Student: The target is bacterial 7,8-dihydroneopterin aldolase.

Target sequence: MIIKINEIQLFGYHGLYEEEKENGQNFIISLSIDIDYMDNNDKIENTLDYTKILNEVKDTFNQKRYNLIESLAVAISDNLMTNKKIKSLDISIKKESPPIDAKLSSVEVNLRKIR

Starting minibinder: GEEKEKRLIKLAKEVKDYSPYIKMLLKAYARLKRELKEALKNPGSPAVKARIKQLKQQIAGAVYLLDFNVKNSLKELAAAQ

Structure prediction before any mutation:
């Protein structure tokens, strides 16, 4: 079973550029989570608690600054993968306002973790 | 409110030596507040009004992250007792 949590918007100071460290920016995080869902019995304890997932993402995102968004992606995915119900995880992290002298809408990192 | 923000900044300064991130956030907060004060001197143009709105949003973000990290630092200090 695939559970998607789309477009989590968080403000932070991640990045190497001085403008990123000084001003901060919005980041967009999306998750695609493959779980081994064999016994649900219509009970929340038998499925993925997406509120706990959101809190884990927020806590990892907020507790320190990362120079590279790929390092942030690794940190978030490693923390989430401690939940043994997760068979695989795809994470996407976008910067909304990268200080790049180019015409682009975002910079995005994608990471896949497999158990 | 403004009084809660002032108290948070005071607490952040008291624990900043336990968190490089709190130090960085305090520097960002102080700079943003100075830039907001400067922008408010001549708020008439649409460009300056847009800048004021952006600065207020950035300050709110810095305050939120300060609150999060100050609370975590106080929890860690209490747990070390």
């Amino acid at each position: 079973m695939i559970i998607k949590i789309n477009e989590i918007q968080l403000f932070g100071y991640h990045g190497l550029y001085e403008e990123e460290k000084e001003n901060g920016q919005n980041f967009i995080i999306s998750l695609s989570i493959d779980i081994d869902y064999m016994d649900n019995n219509d009970k929340i304890e038998n499925t993925l608690d997406y509120t706990k997932i959101l809190n884990e993402v927020k806590d990892t995102f907020n507790q320190k600054r990362y120079n590279l968004i790929e390092s942030l992606a690794v940190a978030i995915s490693d923390n989430l993968m401690t939940n043994k119900k997760i068979k695989s995880l795809d994470i996407s992290i976008k910067k909304e306002s990268p200080p790049i002298d180019a015409k682009l809408s975002s910079v995005e990192v994608n990471l896949r973790k497999i158990r | 409110g403004e009084e809660k923000e002032k108290r948070l900044i005071k607490l952040a300064k008291e624990v900043k030596d336990y968190s490089p991130y709190i130090k960085m956030l305090l520097k960002a907060y102080a700079r943003l507040k100075r830039e907001l004060k400067e922008a408010l001197k001549n708020p008439g143009s649409p460009a300056v009004k847009a800048r004021i709105k952006q600065l207020k949003q950035q300050i709110a973000g810095a305050v939120y992250l300060l609150d999060f990290n100050v609370k975590n630092s106080l929890k860690e200090l209490a747990a070390a007792q």

All structures and binding effects here are computed predictions, not experimental measurements.

What comes of the binder changes Tyr21→Asp, Arg31→Lys, Phe68→Asn and Asn69→Leu in the first round?

Tutor: The modelled interaction gets weaker, so the starting design remains the incumbent. The binder shifts, and its Asp21 forms a salt bridge with target Arg65 but lacks tyrosine's packing against Gln63 and Lys64. Binder Met24 and position 31 also lose contacts. New ones elsewhere apparently fail to compensate.

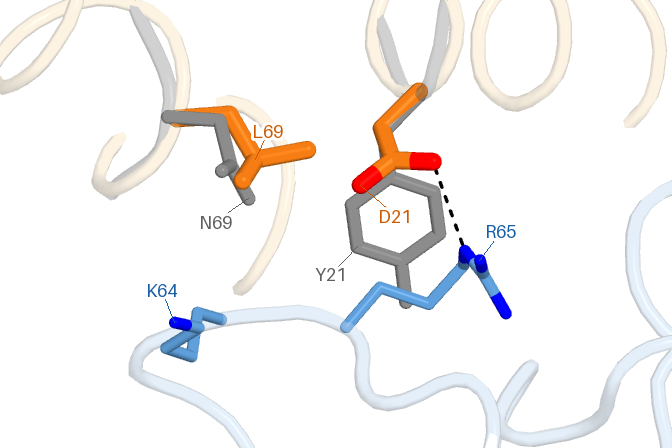
Tyr21→Asp and Asn69→Leu near target Lys64 and Arg65, with the old binder overlaid on the new pose, old side chains gray, new ones orange and target residues blue. Each close-up shows one of several predicted models, with close polar atoms joined by dashes; the description keeps to bonds found in a majority of the models.

Student: What about Met24→Phe, Phe68→Tyr and Ser73→Val?

Tutor: This design is more likely to bind, by the model, and becomes the incumbent. Binder Phe24 keeps methionine's contacts with target Tyr13 and Arg65 and adds Lys21. Binder Tyr68, with its added hydroxyl, hydrogen-bonds to target Asp59, while position 73 makes no lasting contact. This round cannot separate their contributions.

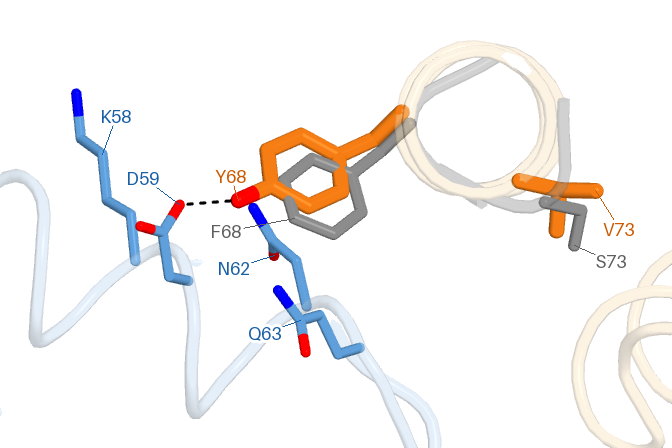
Phe68→Tyr and Ser73→Val, with target Asp59 and Asn62.

Student: And Leu25→Ile, Arg31→His, Leu32→Gly and Leu65→Ala?

Tutor: Binding becomes far less likely, by the model, with no reliable placement of the binder. In the incumbent, Leu25 and Leu65 both rest against target Tyr13. Alanine probably removes some of that cover, and glycine may loosen the second helix.

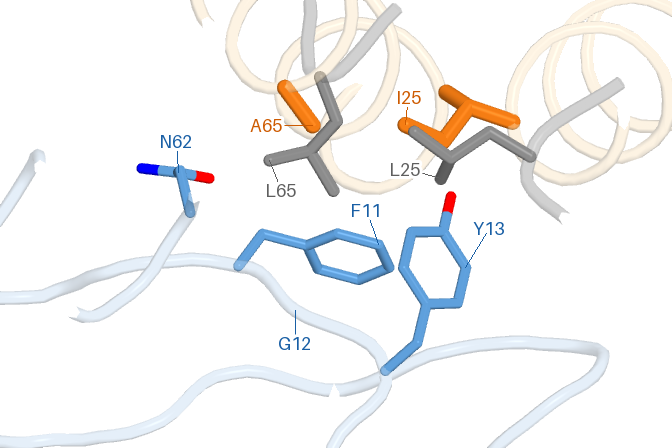
Leu65→Ala and Leu25→Ile, with target Phe11, Tyr13 and Asn62.

Student: How do Phe24→Asp, Ala28→Gly, Gly61→Met and Asn72→Arg fare?

Tutor: They make the modelled interaction much weaker. Binder positions 24 and 28 both let go of target Tyr13. Met61 and Arg72 on the binder reach target Phe11 and Gln63 respectively, but that seems a poor trade for uncovering the tyrosine ring.

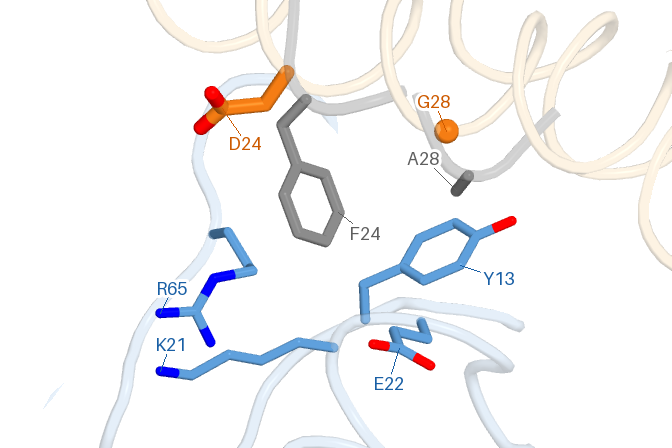
Phe24→Asp and Ala28→Gly, with target Tyr13, Lys21 and Arg65.

Student: What does Tyr21→Glu do alone?

Tutor: The modelled interaction weakens. Glutamate still touches target Gln63, Lys64 and Arg65, even adding a salt bridge to Arg65, while binder Phe24 loses target Lys21. A broad ring may suit this patch better than a charge that must shed water to pair.

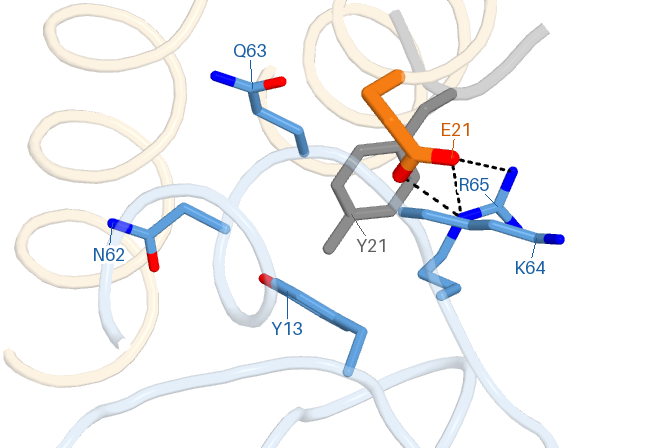
Tyr21→Glu beside target Gln63, Lys64 and Arg65.

Student: And going back with Phe24→Met?

Tutor: By the model, that is less likely to bind. Methionine retains target Tyr13 and Arg65 but misses Lys21, and binder Gln58 slips off target Asn23. This isolates a benefit of Phe24, perhaps because its ring fills the space more fully.

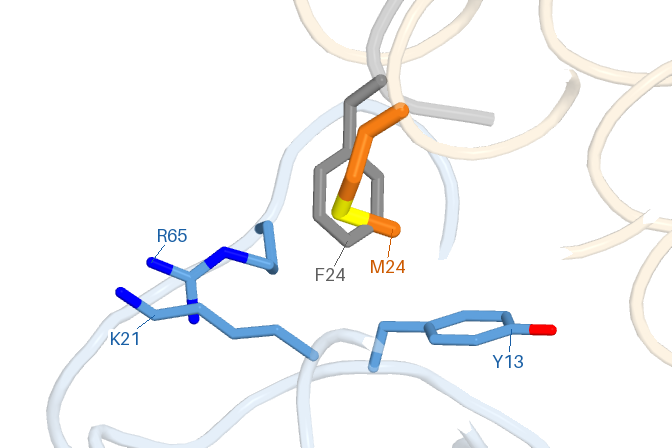
Phe24→Met among target Tyr13, Lys21 and Arg65.

Student: What happens with Tyr68→Arg?

Tutor: The modelled interaction gets far weaker. Arginine keeps touching target Asn62 and forms a salt bridge with Asp59, but no longer packs against that aspartate. Opposite charge appears to be no substitute for the ring's fit.

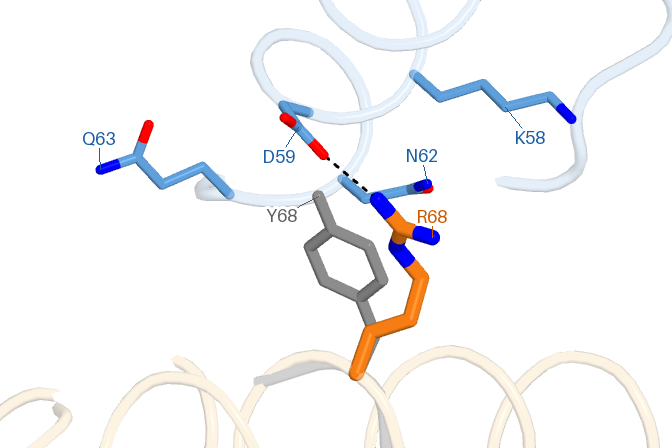
Tyr68→Arg beside target Asp59 and Asn62.

Student: How about Phe24→Tyr, Arg31→Phe, Leu32→Phe and Tyr68→His?

Tutor: The model finds this much less likely to bind and gives no trustworthy arrangement. Phenylalanine cannot make binder Arg31's hydrogen bonds to target Glu22 and Asn23, and histidine may fall short of target Asp59, though neither can be singled out.

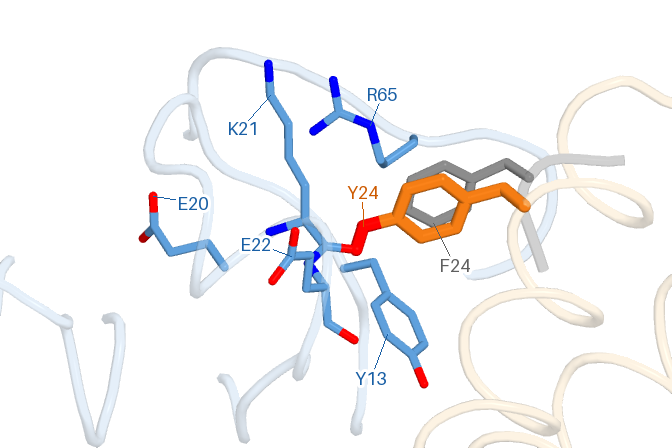
Phe24→Tyr, with target Tyr13, Lys21 and Arg65.

Student: And Tyr21→Ala, Ala62→Val and Leu65→Tyr?

Tutor: Predicted binding is far less likely, and the binder's position is uncertain. Alanine removes the ring lying along target Gln63 to Arg65, while the two larger side chains may crowd target Phe11 and Tyr13.

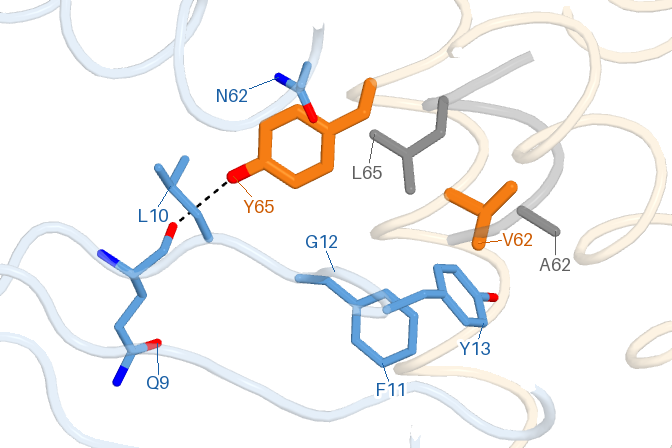
Leu65→Tyr and Ala62→Val, with target Phe11, Tyr13 and Asn62.

Student: What follows from Lys71→Glu?

Tutor: The modelled interaction is essentially unchanged, and the incumbent stays. Neither side chain holds a contact with the target, which probably explains why reversing the charge matters so little.

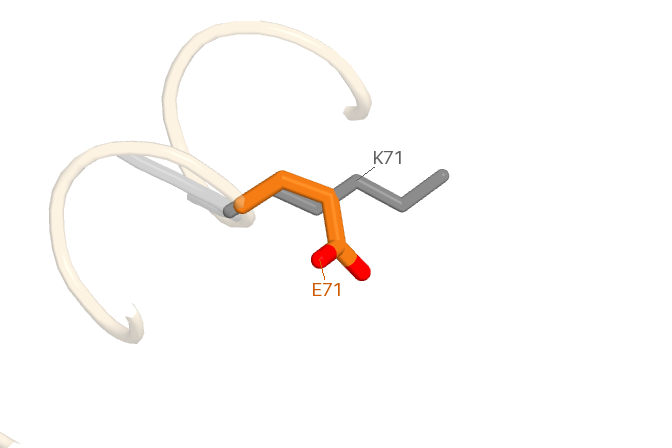
Lys71→Glu, with no target residue near enough to draw.

Student: What about Leu32→Arg, Glu35→Lys, Gln58→Asn and Asn72→Ala?

Tutor: The modelled interaction gets stronger, and all four enter the incumbent. Where binder Leu32 only grazed the target, Arg32 hydrogen-bonds to its Asn23. Binder Tyr68 adds a hydrogen bond to target Asp59's backbone and packing against Gln63. However, binder Arg31 stops packing against target Glu22, and the new Asn58 scarcely reaches target Asn23. The credit belongs to the group.

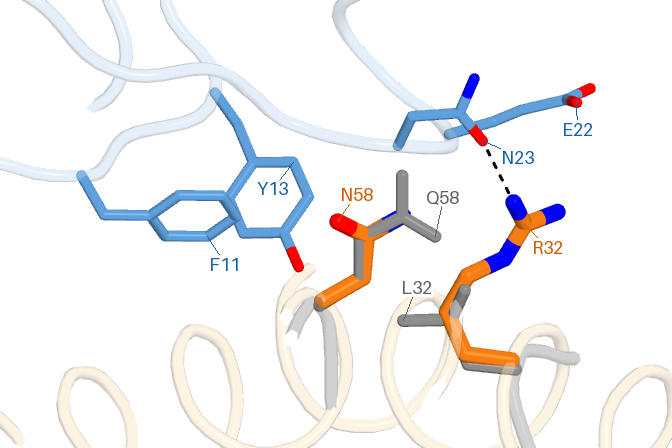
Gln58→Asn and Leu32→Arg, with target Tyr13, Glu22 and Asn23.

Student: Then Lys35→Gln?

Tutor: Binding is about as likely as before, by the model, so Lys35 stays. Neither residue steadily touches the target, suggesting that the positive charge there is dispensable.

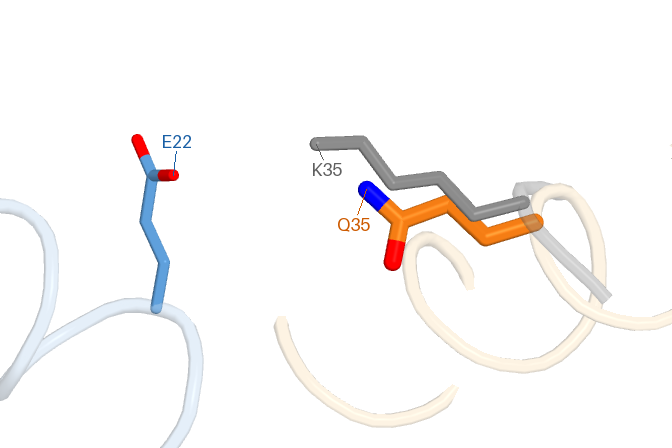
Lys35→Gln, with target Glu22.

Student: And returning to glutamine with Asn58→Gln?

Tutor: That strengthens the modelled interaction and gives a new incumbent. One methylene longer, glutamine again rests against target Asn23. The earlier group of changes therefore probably succeeded despite shortening this residue.

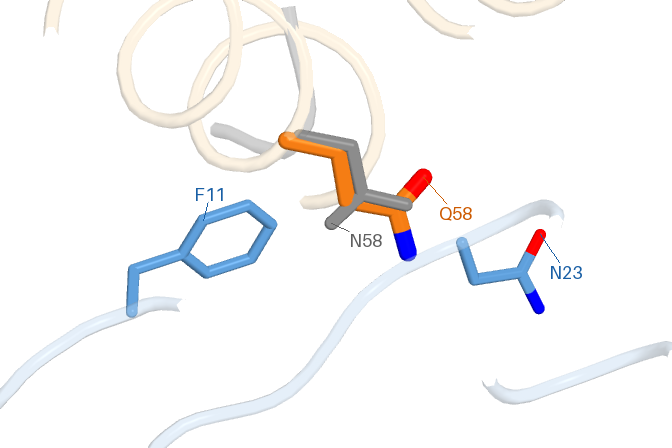
Asn58→Gln, with target Phe11 and Asn23.

Student: How do Gln58→Ser, Leu65→Ile, Tyr68→Asp and Asn69→Glu turn out?

Tutor: They leave the design far less likely to bind, by the model, with no dependable complex. All four original residues touch the target, including binder Asn69, which hydrogen-bonds to target Asn62's backbone. Lost packing could contribute, as could repulsion between binder Asp68 and target Asp59.

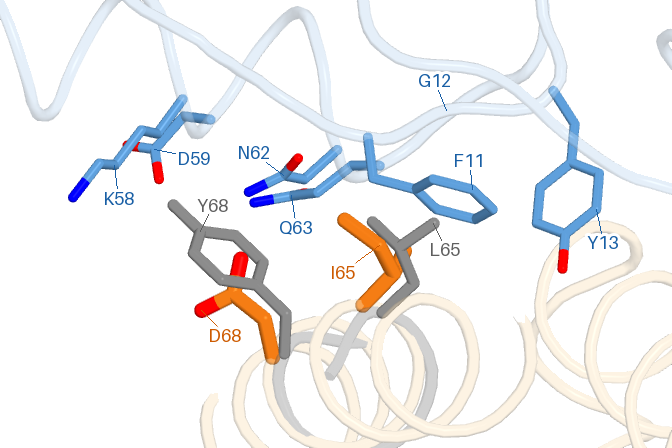
Leu65→Ile and Tyr68→Asp overlaid on the earlier pose, with target Tyr13, Asp59 and Asn62.

Student: What of Tyr21→Ala, Ala28→Ser and Leu65→Trp?

Tutor: Modelled binding is much less likely, and no convincing placement emerges. The binder loses its Tyr21 ring, serine brings a polar group toward target Tyr13, and tryptophan may be too bulky for leucine's space. Any of these could matter.

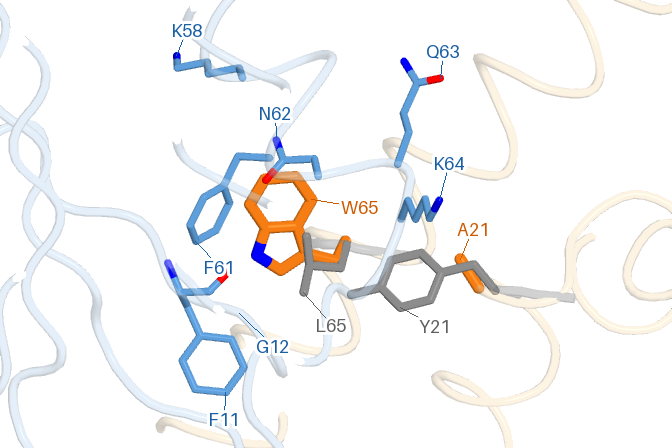
Leu65→Trp and Tyr21→Ala overlaid on the earlier pose, with target Phe11, Asn62 and Lys64.

Student: What does Tyr68→Gln do?

Tutor: It weakens the modelled interaction. Tyrosine lies against target Lys58, Asp59, Asn62 and Gln63 and hydrogen-bonds to Asp59, whereas glutamine merely brushes Asn62. A flexible polar chain apparently cannot replace the rigid ring and its hydroxyl.

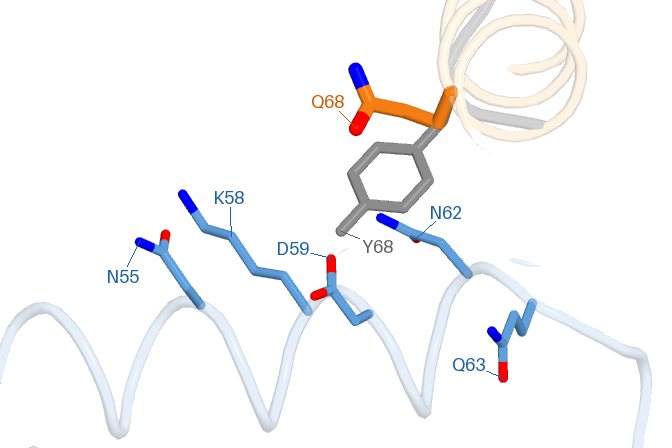
Tyr68→Gln, with target Lys58, Asp59, Asn62 and Gln63.

Student: And Arg31→Lys?

Tutor: The modelled interaction holds roughly level, so the incumbent keeps Arg31. That arginine now only skims target Glu22, while lysine forms a salt bridge with it. The contacts do not explain why this brings no gain.

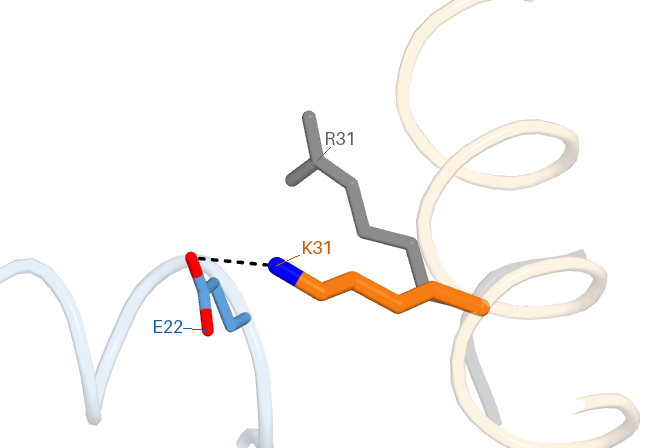
Arg31→Lys beside target Glu22.

Student: Which design is best overall?

Tutor: The incumbent from the Asn58→Gln round, whose modelled interaction is far stronger than the starting design's. It carries Met24→Phe, Leu32→Arg, Glu35→Lys, Phe68→Tyr, Asn72→Ala and Ser73→Val.

Final sequence: GEEKEKRLIKLAKEVKDYSPYIKFLLKAYARRKRKLKEALKNPGSPAVKARIKQLKQQIAGAVYLLDYNVKAVLKELAAAQ

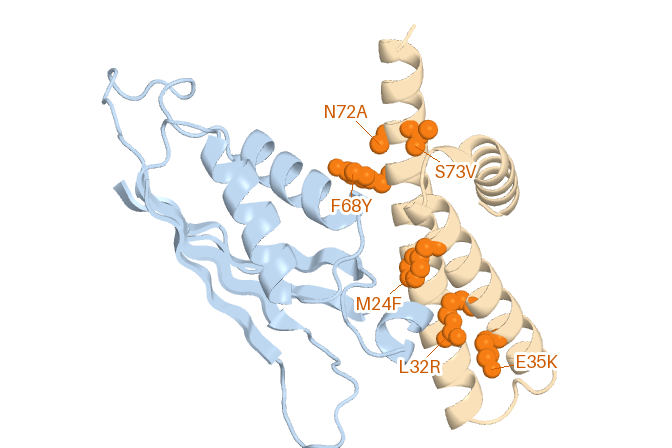
The final complex, with the target pale blue, the binder pale orange and side chains that differ from the start as orange spheres.

Student: So what does this target want from a binder?

Tutor: The predictions favor aromatic rings at three binder positions: Tyr21 along target Gln63 to Arg65, Phe24 against target Tyr13, Lys21 and Arg65, and Tyr68 on the target helix, hydrogen-bonding to Asp59. They also favor binder Gln58, long enough to reach target Asn23. Single changes support each of these.

Less directly, they favor the binder's nonpolar Leu25, Ala28 and Leu65 around target Tyr13, with hydrogen bonds from binder Arg32 to target Asn23 and from binder Asn69 to target Asn62's backbone. Binder positions 35 and 71 look tolerant. The predictions argue against trading ring packing for salt bridges and, on evidence from combined changes only, against shrinking, enlarging or reshaping binder Leu65.